Q: What is the target?

A: It is the mRNA interferase HigB, the RNA-cleaving toxin of a bacterial toxin-antitoxin pair.

Q: Here is the target sequence: MRVISKKALLDFIKRHPGARSALLTWYSLAQACLAYGYNDLKQTFAGVDYVPPQYTVFDVGGNRFRIVAAIHYNRQSIFVRHVMTHAEYDLWTRKNLNS

The starting binder is this nanobody: QVQLVESGGGLVQAGGSLRLSCAASGFTLSSSYTYWYRQAPGKEREWVAAIRGRGGETRYADSVKGRFTISRDNAKNTVYLQMNSLKPEDTAVYYCNVETFDRDYYSRIYWGQGTQVTVSA

Predicted complex (target, then binder):
Amino acid sequence: MRVISKKALLDFIKRHPGARSALLTWYSLAQACLAYGYNDLKQTFAGVDYVPPQYTVFDVGGNRFRIVAAIHYNRQSIFVRHVMTHAEYDLWTRKNLNS
Amino acid sequence: QVQLVESGGGLVQAGGSLRLSCAASGFTLSSSYTYWYRQAPGKEREWVAAIRGRGGETRYADSVKGRFTISRDNAKNTVYLQMNSLKPEDTAVYYCNVETFDRDYYSRIYWGQGTQVTVSA
């Protein structure tokens, strides 16, 4: 699938250099993935959650990082909305999903 | 409102057969992706079979290939799982899962309540 954009990952890696290997591995897997729905993603990514109405959330680097994405399966495109540490994601969910 | 109602579970002896049903209301299964999952006690939920899209493409987990058949009756808006040559290892709660897509093509996921299948030796 197309990942839009690699820049979001690279910007996070500048702030968190230890994330480089995990995020670039995720990027390669996401580019090679042919998924036509959330259930297809679960066959490729062990750490993926369905977060309705619009989010798919990837657990990356052994639970250290989260990628919050919006996925348009008809366009085969993954839009990266946020790249976060585990702690940032927990805070984000309290502000955005519980209110 | 979307609802999924599973039925057809029960107790059966090894080598026997059961047919599970997943009846949908509030949307059309013929344009959706329908999956059967199962969860045995103390284990993670695992994928079993899928029937997807208008063409009704089917796929199966290796553990059930040749024994289980997924099918769809569009007139009844119902998906079936025919389970033959049942083994004690098939004992689990079986869940219907439907993936449909909204106007923006985001996934919408619905789960049934589950139906128990118990296969005795």
């Amino acid at each position: 699938m197309r990942v839009i954009s690699k820049k979001a990952l690279l910007d996070f890696i500048k702030r968190h250099p230890g994330a480089r290997s995990a995020l670039l591995t995720w990027y390669s897997l996401a580019q090679a993935c042919l998924a036509y729905g959330y259930n297809d993603l679960k066959q490729t990514f062990a750490g993926v959650d369905y977060v309705p109405p619009q989010y798919t959330v990837f657990d990356v680097g052994g639970n250290r990082f989260r990628i919050v994405a919006a996925i348009h399966y008809n366009r085969q495109s993954i839009f990266v909305r946020h790249v976060m540490t585990h702690a940032e994601y927990d805070l984000w969910t309290r502000k955005n999903l519980n209110s | 409102q979307v609802q999924l109602v599973e039925s057809g579970g029960g107790l059966v002896q090894a080598g026997g057969s059961l047919r599970l049903s997943c009846a949908a209301s509030g949307f059309t299964l013929s344009s959706s992706y329908t999956y059967w999952y199962r969860q045995a006690p103390g284990k993670e939920r695992e994928w079993v079979a899928a029937i997807r899209g208008r063409g009704g493409e089917t796929r199966y987990a290796d553990s059930v290939k040749g024994r289980f058949t997924i099918s769809r009756d569009n007139a009844k808006n119902t998906v079936y799982l025919q389970m033959n040559s049942l083994k004690p290892e098939d004992t689990a709660v079986y869940y219907c899962n439907v993936e449909t897509f909204d106007r923006d093509y985001y996934s919408r996921i619905y789960w049934g309540q589950g139906t128990q299948v118990t296969v005795s030796a």

Which site is in question?

A: It spans target residues 36 to 40, Gln43, Tyr50, Pro53, Gln54 and 70 to 74. Both chains are numbered sequentially, with no antibody scheme. Structures and outcomes alike are computed: a prediction, not an assay, decides each verdict.

Q: The starting binder has no reliable pose, so the contacts of its Tyr35 in CDR1 and Ser107 in CDR3 are unknown. What consequence does Y35R+S107D have for binding?

A: Predicted binding becomes weaker. The variant has no reliable pose either, so contacts cannot explain the loss. The start remains the running best.

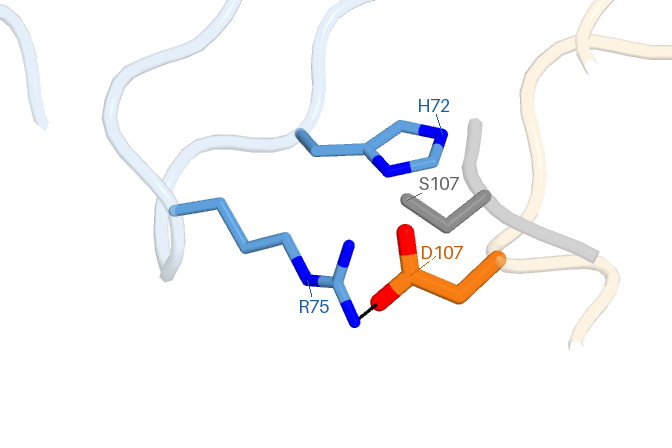
S107D near target His72 and Arg75, with the old binder laid onto the new pose, the old side chain gray, the new one orange and target residues blue. Each close-up shows one of several predicted models, with close polar atoms joined by dashes; the text follows the consensus of the predictions, so the two can differ.

Q: Y105G+Y106L replaces two CDR3 tyrosines, also without known contacts. Does it retain, exceed or fall short of the starting binding?

A: It exceeds it in the prediction and becomes the running best. Gly105 makes a backbone-to-backbone hydrogen bond with target Tyr73, and Leu106 packs against target Ala70, Ile71 and His72. Glycine may let the backbones meet while leucine covers the strand, but neither swap is isolated.

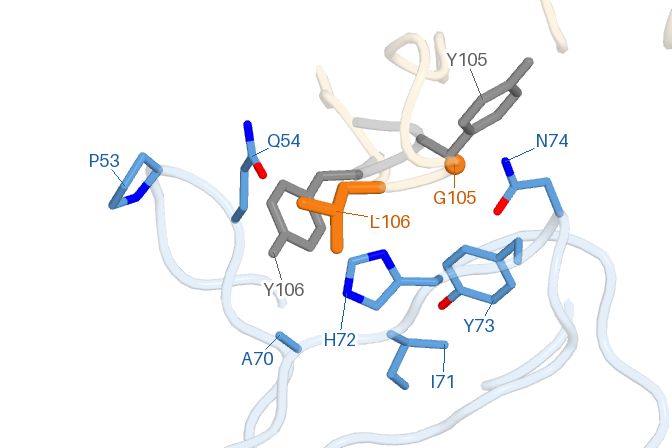
Y105G+Y106L beside target Pro53, Gln54 and Ala70 through Asn74.

Q: In CDR3, Asp104 has backbone hydrogen bonds to target His72 and Asn74. Should D104R go into affinity maturation?

A: It is optional; predicted binding seems unaffected, and the running best stays. Arg104 keeps only the His72 bond. Since reversing the charge matters little, the backbone probably does the work.

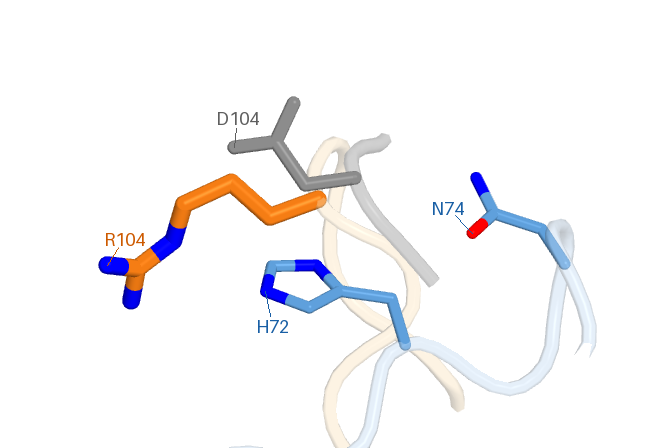
D104R with target His72 and Asn74.

Q: Phe101 in CDR3 rests on target Gly37 and Tyr73. What does F101A do to binding?

A: Predicted binding becomes much weaker, and the binder can no longer be placed reliably. Alanine's methyl group probably cannot fill the space the ring occupies.

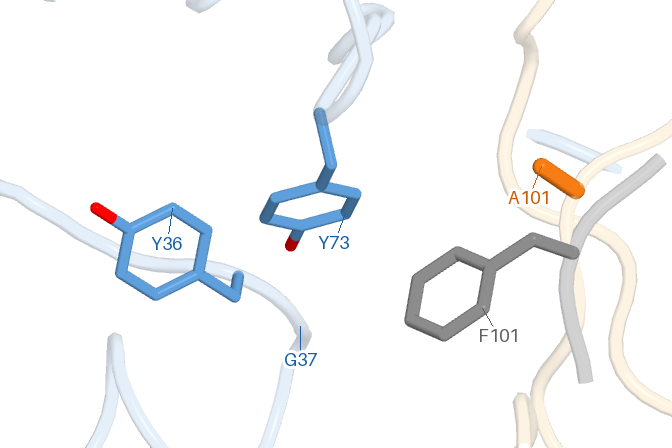
F101A with target Tyr36, Gly37 and Tyr73.

Q: F101M puts a longer side chain in place of that same ring. Does it match the running best?

A: It is predicted to fall far short, again with an uncertain pose. Methionine is hydrophobic but flexible, which suggests that this spot needs a flat ring as well as nonpolar bulk.

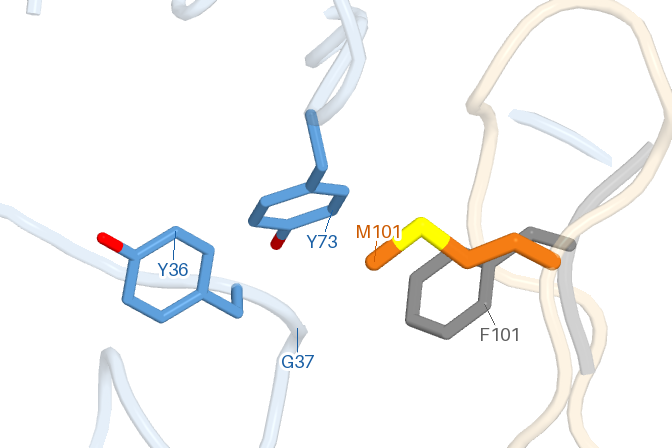
F101M with target Tyr36, Gly37 and Tyr73.

Q: Binder Tyr35 lies against target Asn39, and Gly105 bonds to the backbone of target Tyr73. Should Y35L+G105W go forward?

A: No; it seems to undermine modelled binding severely, and no clear pose emerges. Tryptophan may crowd the backbone contact, or leucine may cover Asn39 poorly; the effects cannot be separated here.

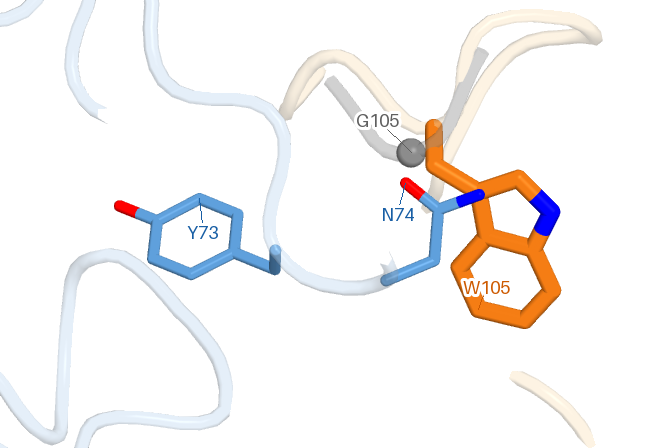
G105W with target Tyr73 and Asn74.

Q: G105R changes only that glycine next to target Tyr73. What is the consequence?

A: Predicted binding becomes much weaker, with no dependable pose. The loop probably needs glycine's small size or unusual backbone freedom to approach the target.

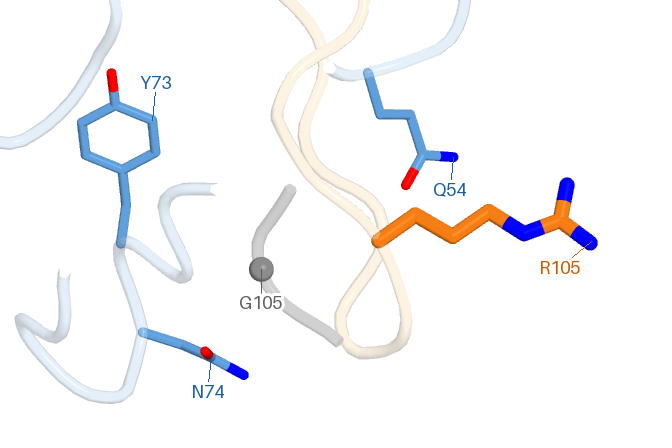
G105R laid onto the earlier design's pose, with target Gln54, Tyr73 and Asn74.

Q: D104N removes the charge from the aspartate bonded to target His72 and Asn74. Does it retain, exceed or fall short of the running best's binding?

A: It is predicted to retain it, and is not carried forward. Asn104 keeps the backbone bond to His72, again suggesting that charge matters little here.

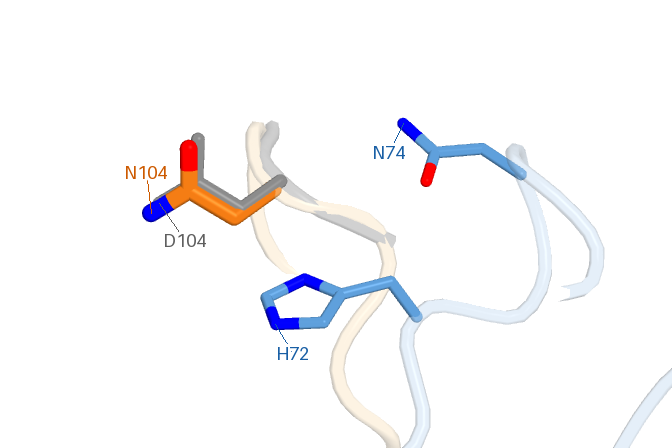
D104N with target His72 and Asn74.

Q: D104G+G105K alters two residues that bond to the target's His72 to Asn74 stretch. Does it belong in affinity maturation?

A: No; it seems to reduce computed binding, and the pose is uncertain. Losing Gly105 is a plausible cause, given G105R, though the part played by Gly104 is unknown.

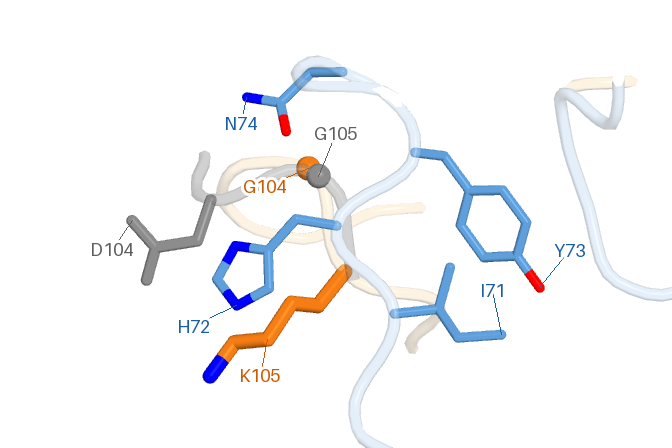
D104G+G105K with target Ile71 through Asn74.

Q: What happens to binding when Y35R alone replaces the binder's ring on target Asn39?

A: It becomes much weaker in the prediction, with no settled pose. A flexible, charged arginine is probably a poor substitute for an aromatic face against that asparagine.

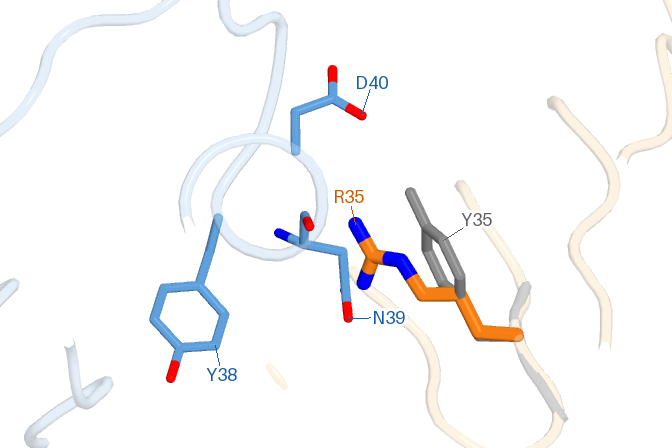
Y35R laid onto the earlier design's pose, with target Tyr38, Asn39 and Asp40.

Q: In CDR3, Ser107 has a backbone hydrogen bond to target Tyr50, and Ile109 touches target Tyr38 and Tyr50. How does S107G+I109T compare with the running best?

A: Its predicted binding falls far short, and its placement is unclear. Glycine may loosen the loop, and threonine offers the tyrosines less hydrophobic surface; either or both could be responsible.

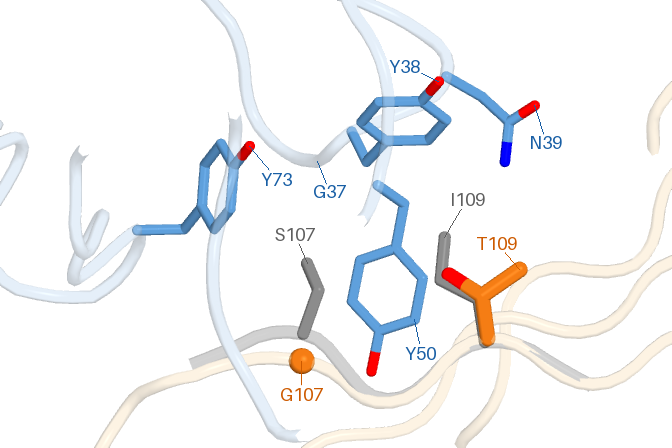
S107G+I109T laid onto the earlier design's pose, near target Tyr38, Tyr50 and Tyr73.

Q: Binder Tyr35 covers target Asn39, and binder Leu106 covers target Ala70 to His72. Should Y35M+L106T be taken up?

A: No; it seems to weaken predicted binding and leaves no trustworthy pose. The loss may come from removing the ring, from putting a smaller, polar residue against the strand, or from both.

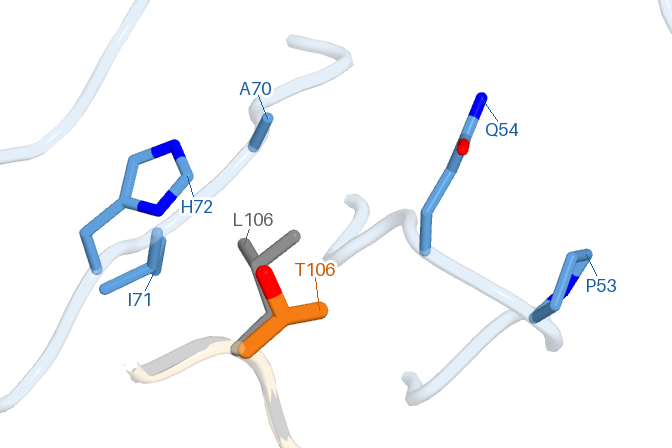
L106T with target Pro53, Gln54 and Ala70 through His72.

Q: Y35W+D104R changes the tyrosine on target Asn39 and the aspartate bonded to target His72 and Asn74. What follows for binding?

A: Predicted binding becomes stronger, making this the running best. Trp35 still covers Asn39, and Arg104 both bonds to and leans on His72. Binder Tyr33 gains packing with target Tyr36 and Asp40 and a hydrogen bond to Asp40, while binder Arg52 loses its salt bridge to that aspartate. D104R alone changes little, so the larger ring probably drives the gain, though the swaps may cooperate.

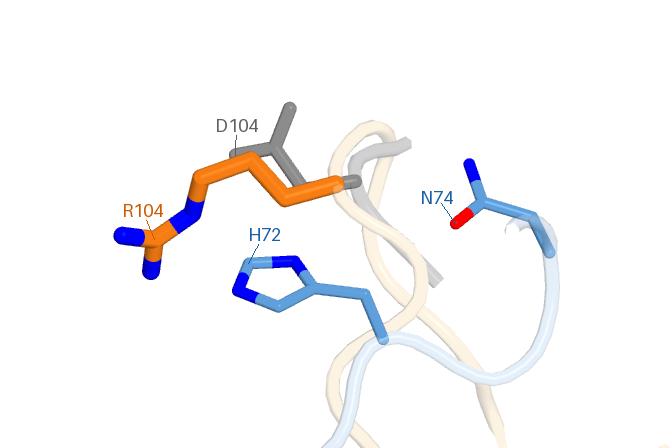
D104R, from the paired swap, with target His72 and Asn74.

Q: Arg52 in CDR2 now lies against target Tyr36. Does R52L retain, exceed or fall short of the running best's binding?

A: It falls short in the prediction. Leu52 makes no consistent contact, binder Tyr33 loses its hold on target Asp40, and binder Ser107 leaves target Tyr73. Arginine's reach may help seat the surrounding interface.

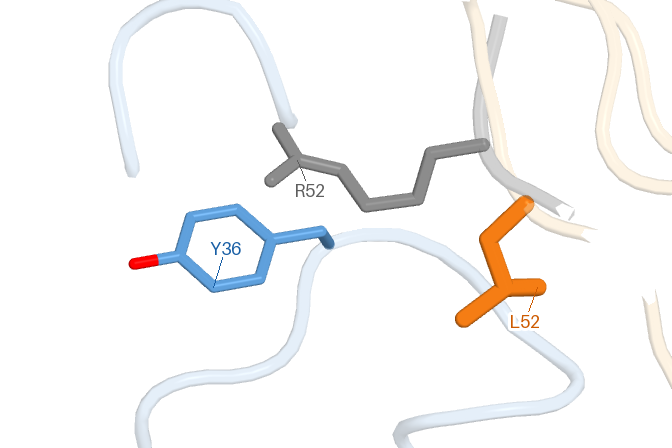
R52L with target Tyr36.

Q: Tyr33 in CDR1 touches target Tyr36 and Asp40 and hydrogen-bonds to the latter, while Asn97 in CDR3 bonds to target Asn39. Should Y33R+N97T go into maturation?

A: No; it seems to damage predicted binding badly, and the pose becomes unreliable. Arginine lacks the phenol ring and threonine is shorter than asparagine, so either contact may fail.

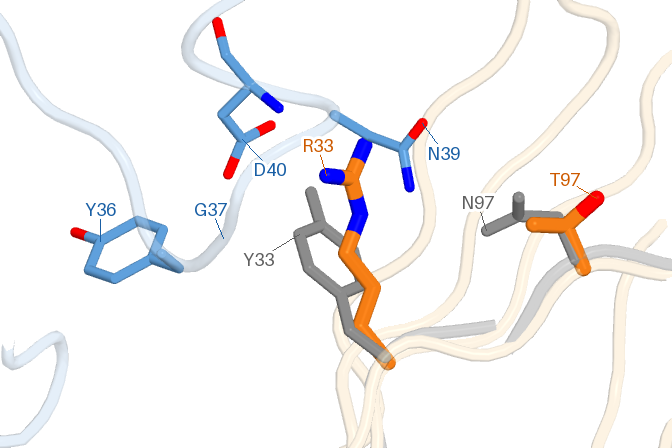
Y33R+N97T laid onto the earlier design's pose, with target Tyr36, Gly37, Asn39 and Asp40.

Q: Arg108 in CDR3 only grazes target Tyr50 and Pro53. What consequence does R108T have?

A: Modelled binding becomes stronger, and the swap joins the running best. Thr108 itself just brushes target Tyr50 and Gln54. However, binder Asp102 gains a hydrogen bond to Gln54 and binder Leu106 packs against it, while binder Glu99 loses a bond to target Asn39. The benefit looks indirect: a shorter side chain may let the loop settle.

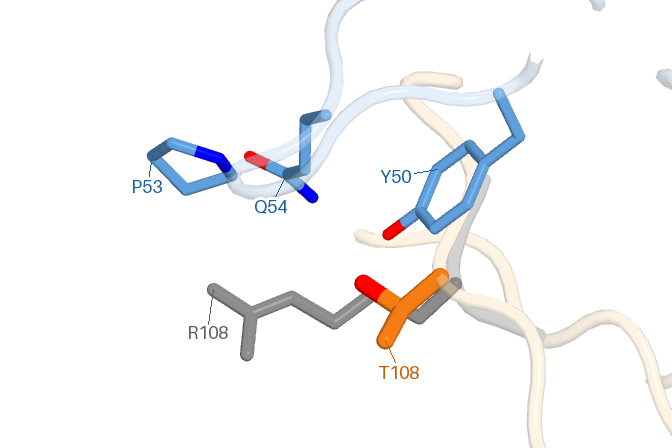
R108T with target Tyr50, Pro53 and Gln54.

Q: Arg103 in CDR3 has a backbone hydrogen bond to target Asn74. Where does R103S stand against the running best?

A: It retains about the same predicted binding, so Arg103 stays. Serine makes the same backbone bond, suggesting that the side chain contributes little.

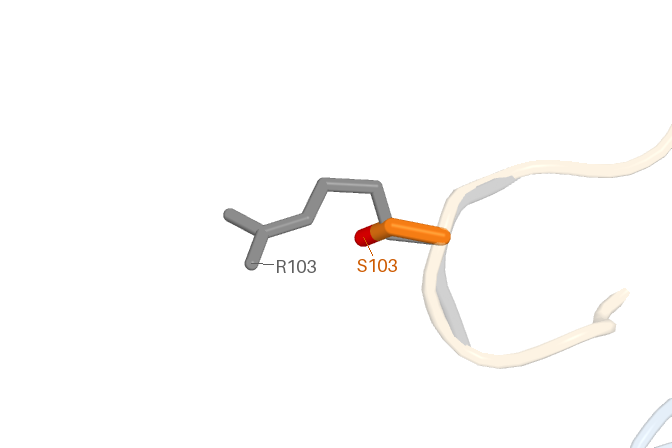
R103S, with no target residue near enough to be drawn.

Q: F101L replaces the binder's ring on target Gly37 and Tyr73 with a branched side chain. Should it go forward?

A: No; it seems to cut predicted binding sharply. Leu101 reaches only Tyr73. Binder Asp102 and Leu106 lose target Gln54, and Leu106 also loses target Ile71. New hydrogen bonds, from binder Tyr37 to target Lys42 and binder Glu99 to target Asn39, do not compensate. As with alanine and methionine, the missing ring is the likely cause.

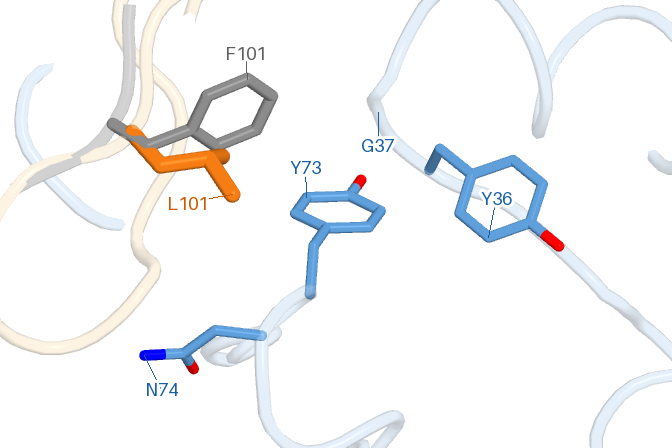
F101L with target Tyr36, Gly37, Tyr73 and Asn74.

Q: Binder Ser107 now rests against target Tyr73. What does S107V do to binding?

A: Predicted binding becomes stronger, and the swap is kept. Val107 packs against both target Tyr50 and Tyr73 and makes a backbone hydrogen bond to Tyr50, while binder Glu99 regains its bond to target Asn39. Valine's nonpolar branches probably suit the two rings and may steady the backbone.

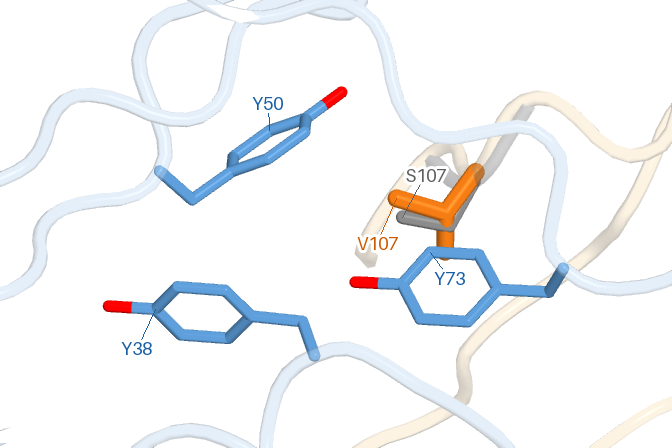
S107V with target Tyr38, Tyr50 and Tyr73.

Q: Which design is best overall?

A: The one carrying Y35W+D104R+Y105G+Y106L+S107V+R108T. It is predicted to bind far better than the start, with a confidently modelled interface.

Its sequence is: QVQLVESGGGLVQAGGSLRLSCAASGFTLSSSYTWWYRQAPGKEREWVAAIRGRGGETRYADSVKGRFTISRDNAKNTVYLQMNSLKPEDTAVYYCNVETFDRRGLVTIYWGQGTQVTVSA

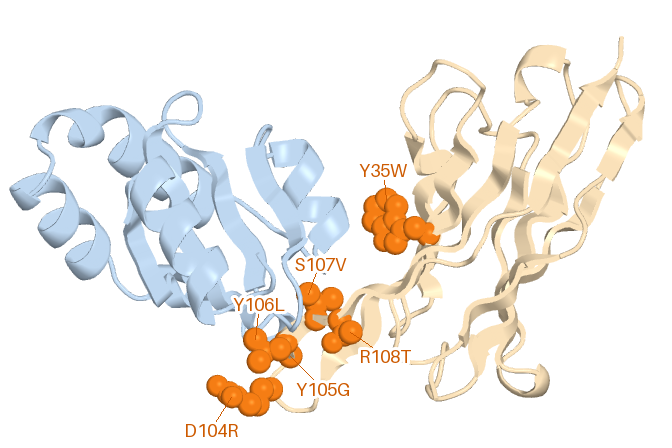
The final complex, with the target pale blue, the binder pale orange and side chains that differ from the start as orange spheres.

Q: What does this target want from a binder?

A: The predictions favor a CDR3 whose backbone at 103 to 105 hydrogen-bonds to target His72 through Asn74, with glycine at 105 and some freedom of side chain at 103 and 104. Around that they favor hydrophobic packing: Phe101 on target Gly37 and Tyr73, Leu106 on the strand, and Val107 and Ile109 against the target's tyrosines, with threonine preferred over arginine at 108.

At target Tyr36 to Asp40, they favor aromatic binder residues at 33 and 35 and the long Arg52. In the final model, the binder's framework Tyr37, along with Asn97 and Glu99, hydrogen-bonds to target Asn39, and binder Arg59 forms a salt bridge with target Asp40, though no variant isolates these contacts.

The predictions argue against replacing the ring at 101 or 35 with a nonaromatic side chain, adding bulk at 105 or putting leucine at 52. Less certainly, since the evidence comes from paired swaps, they also disfavor small polar residues at 106 and 109.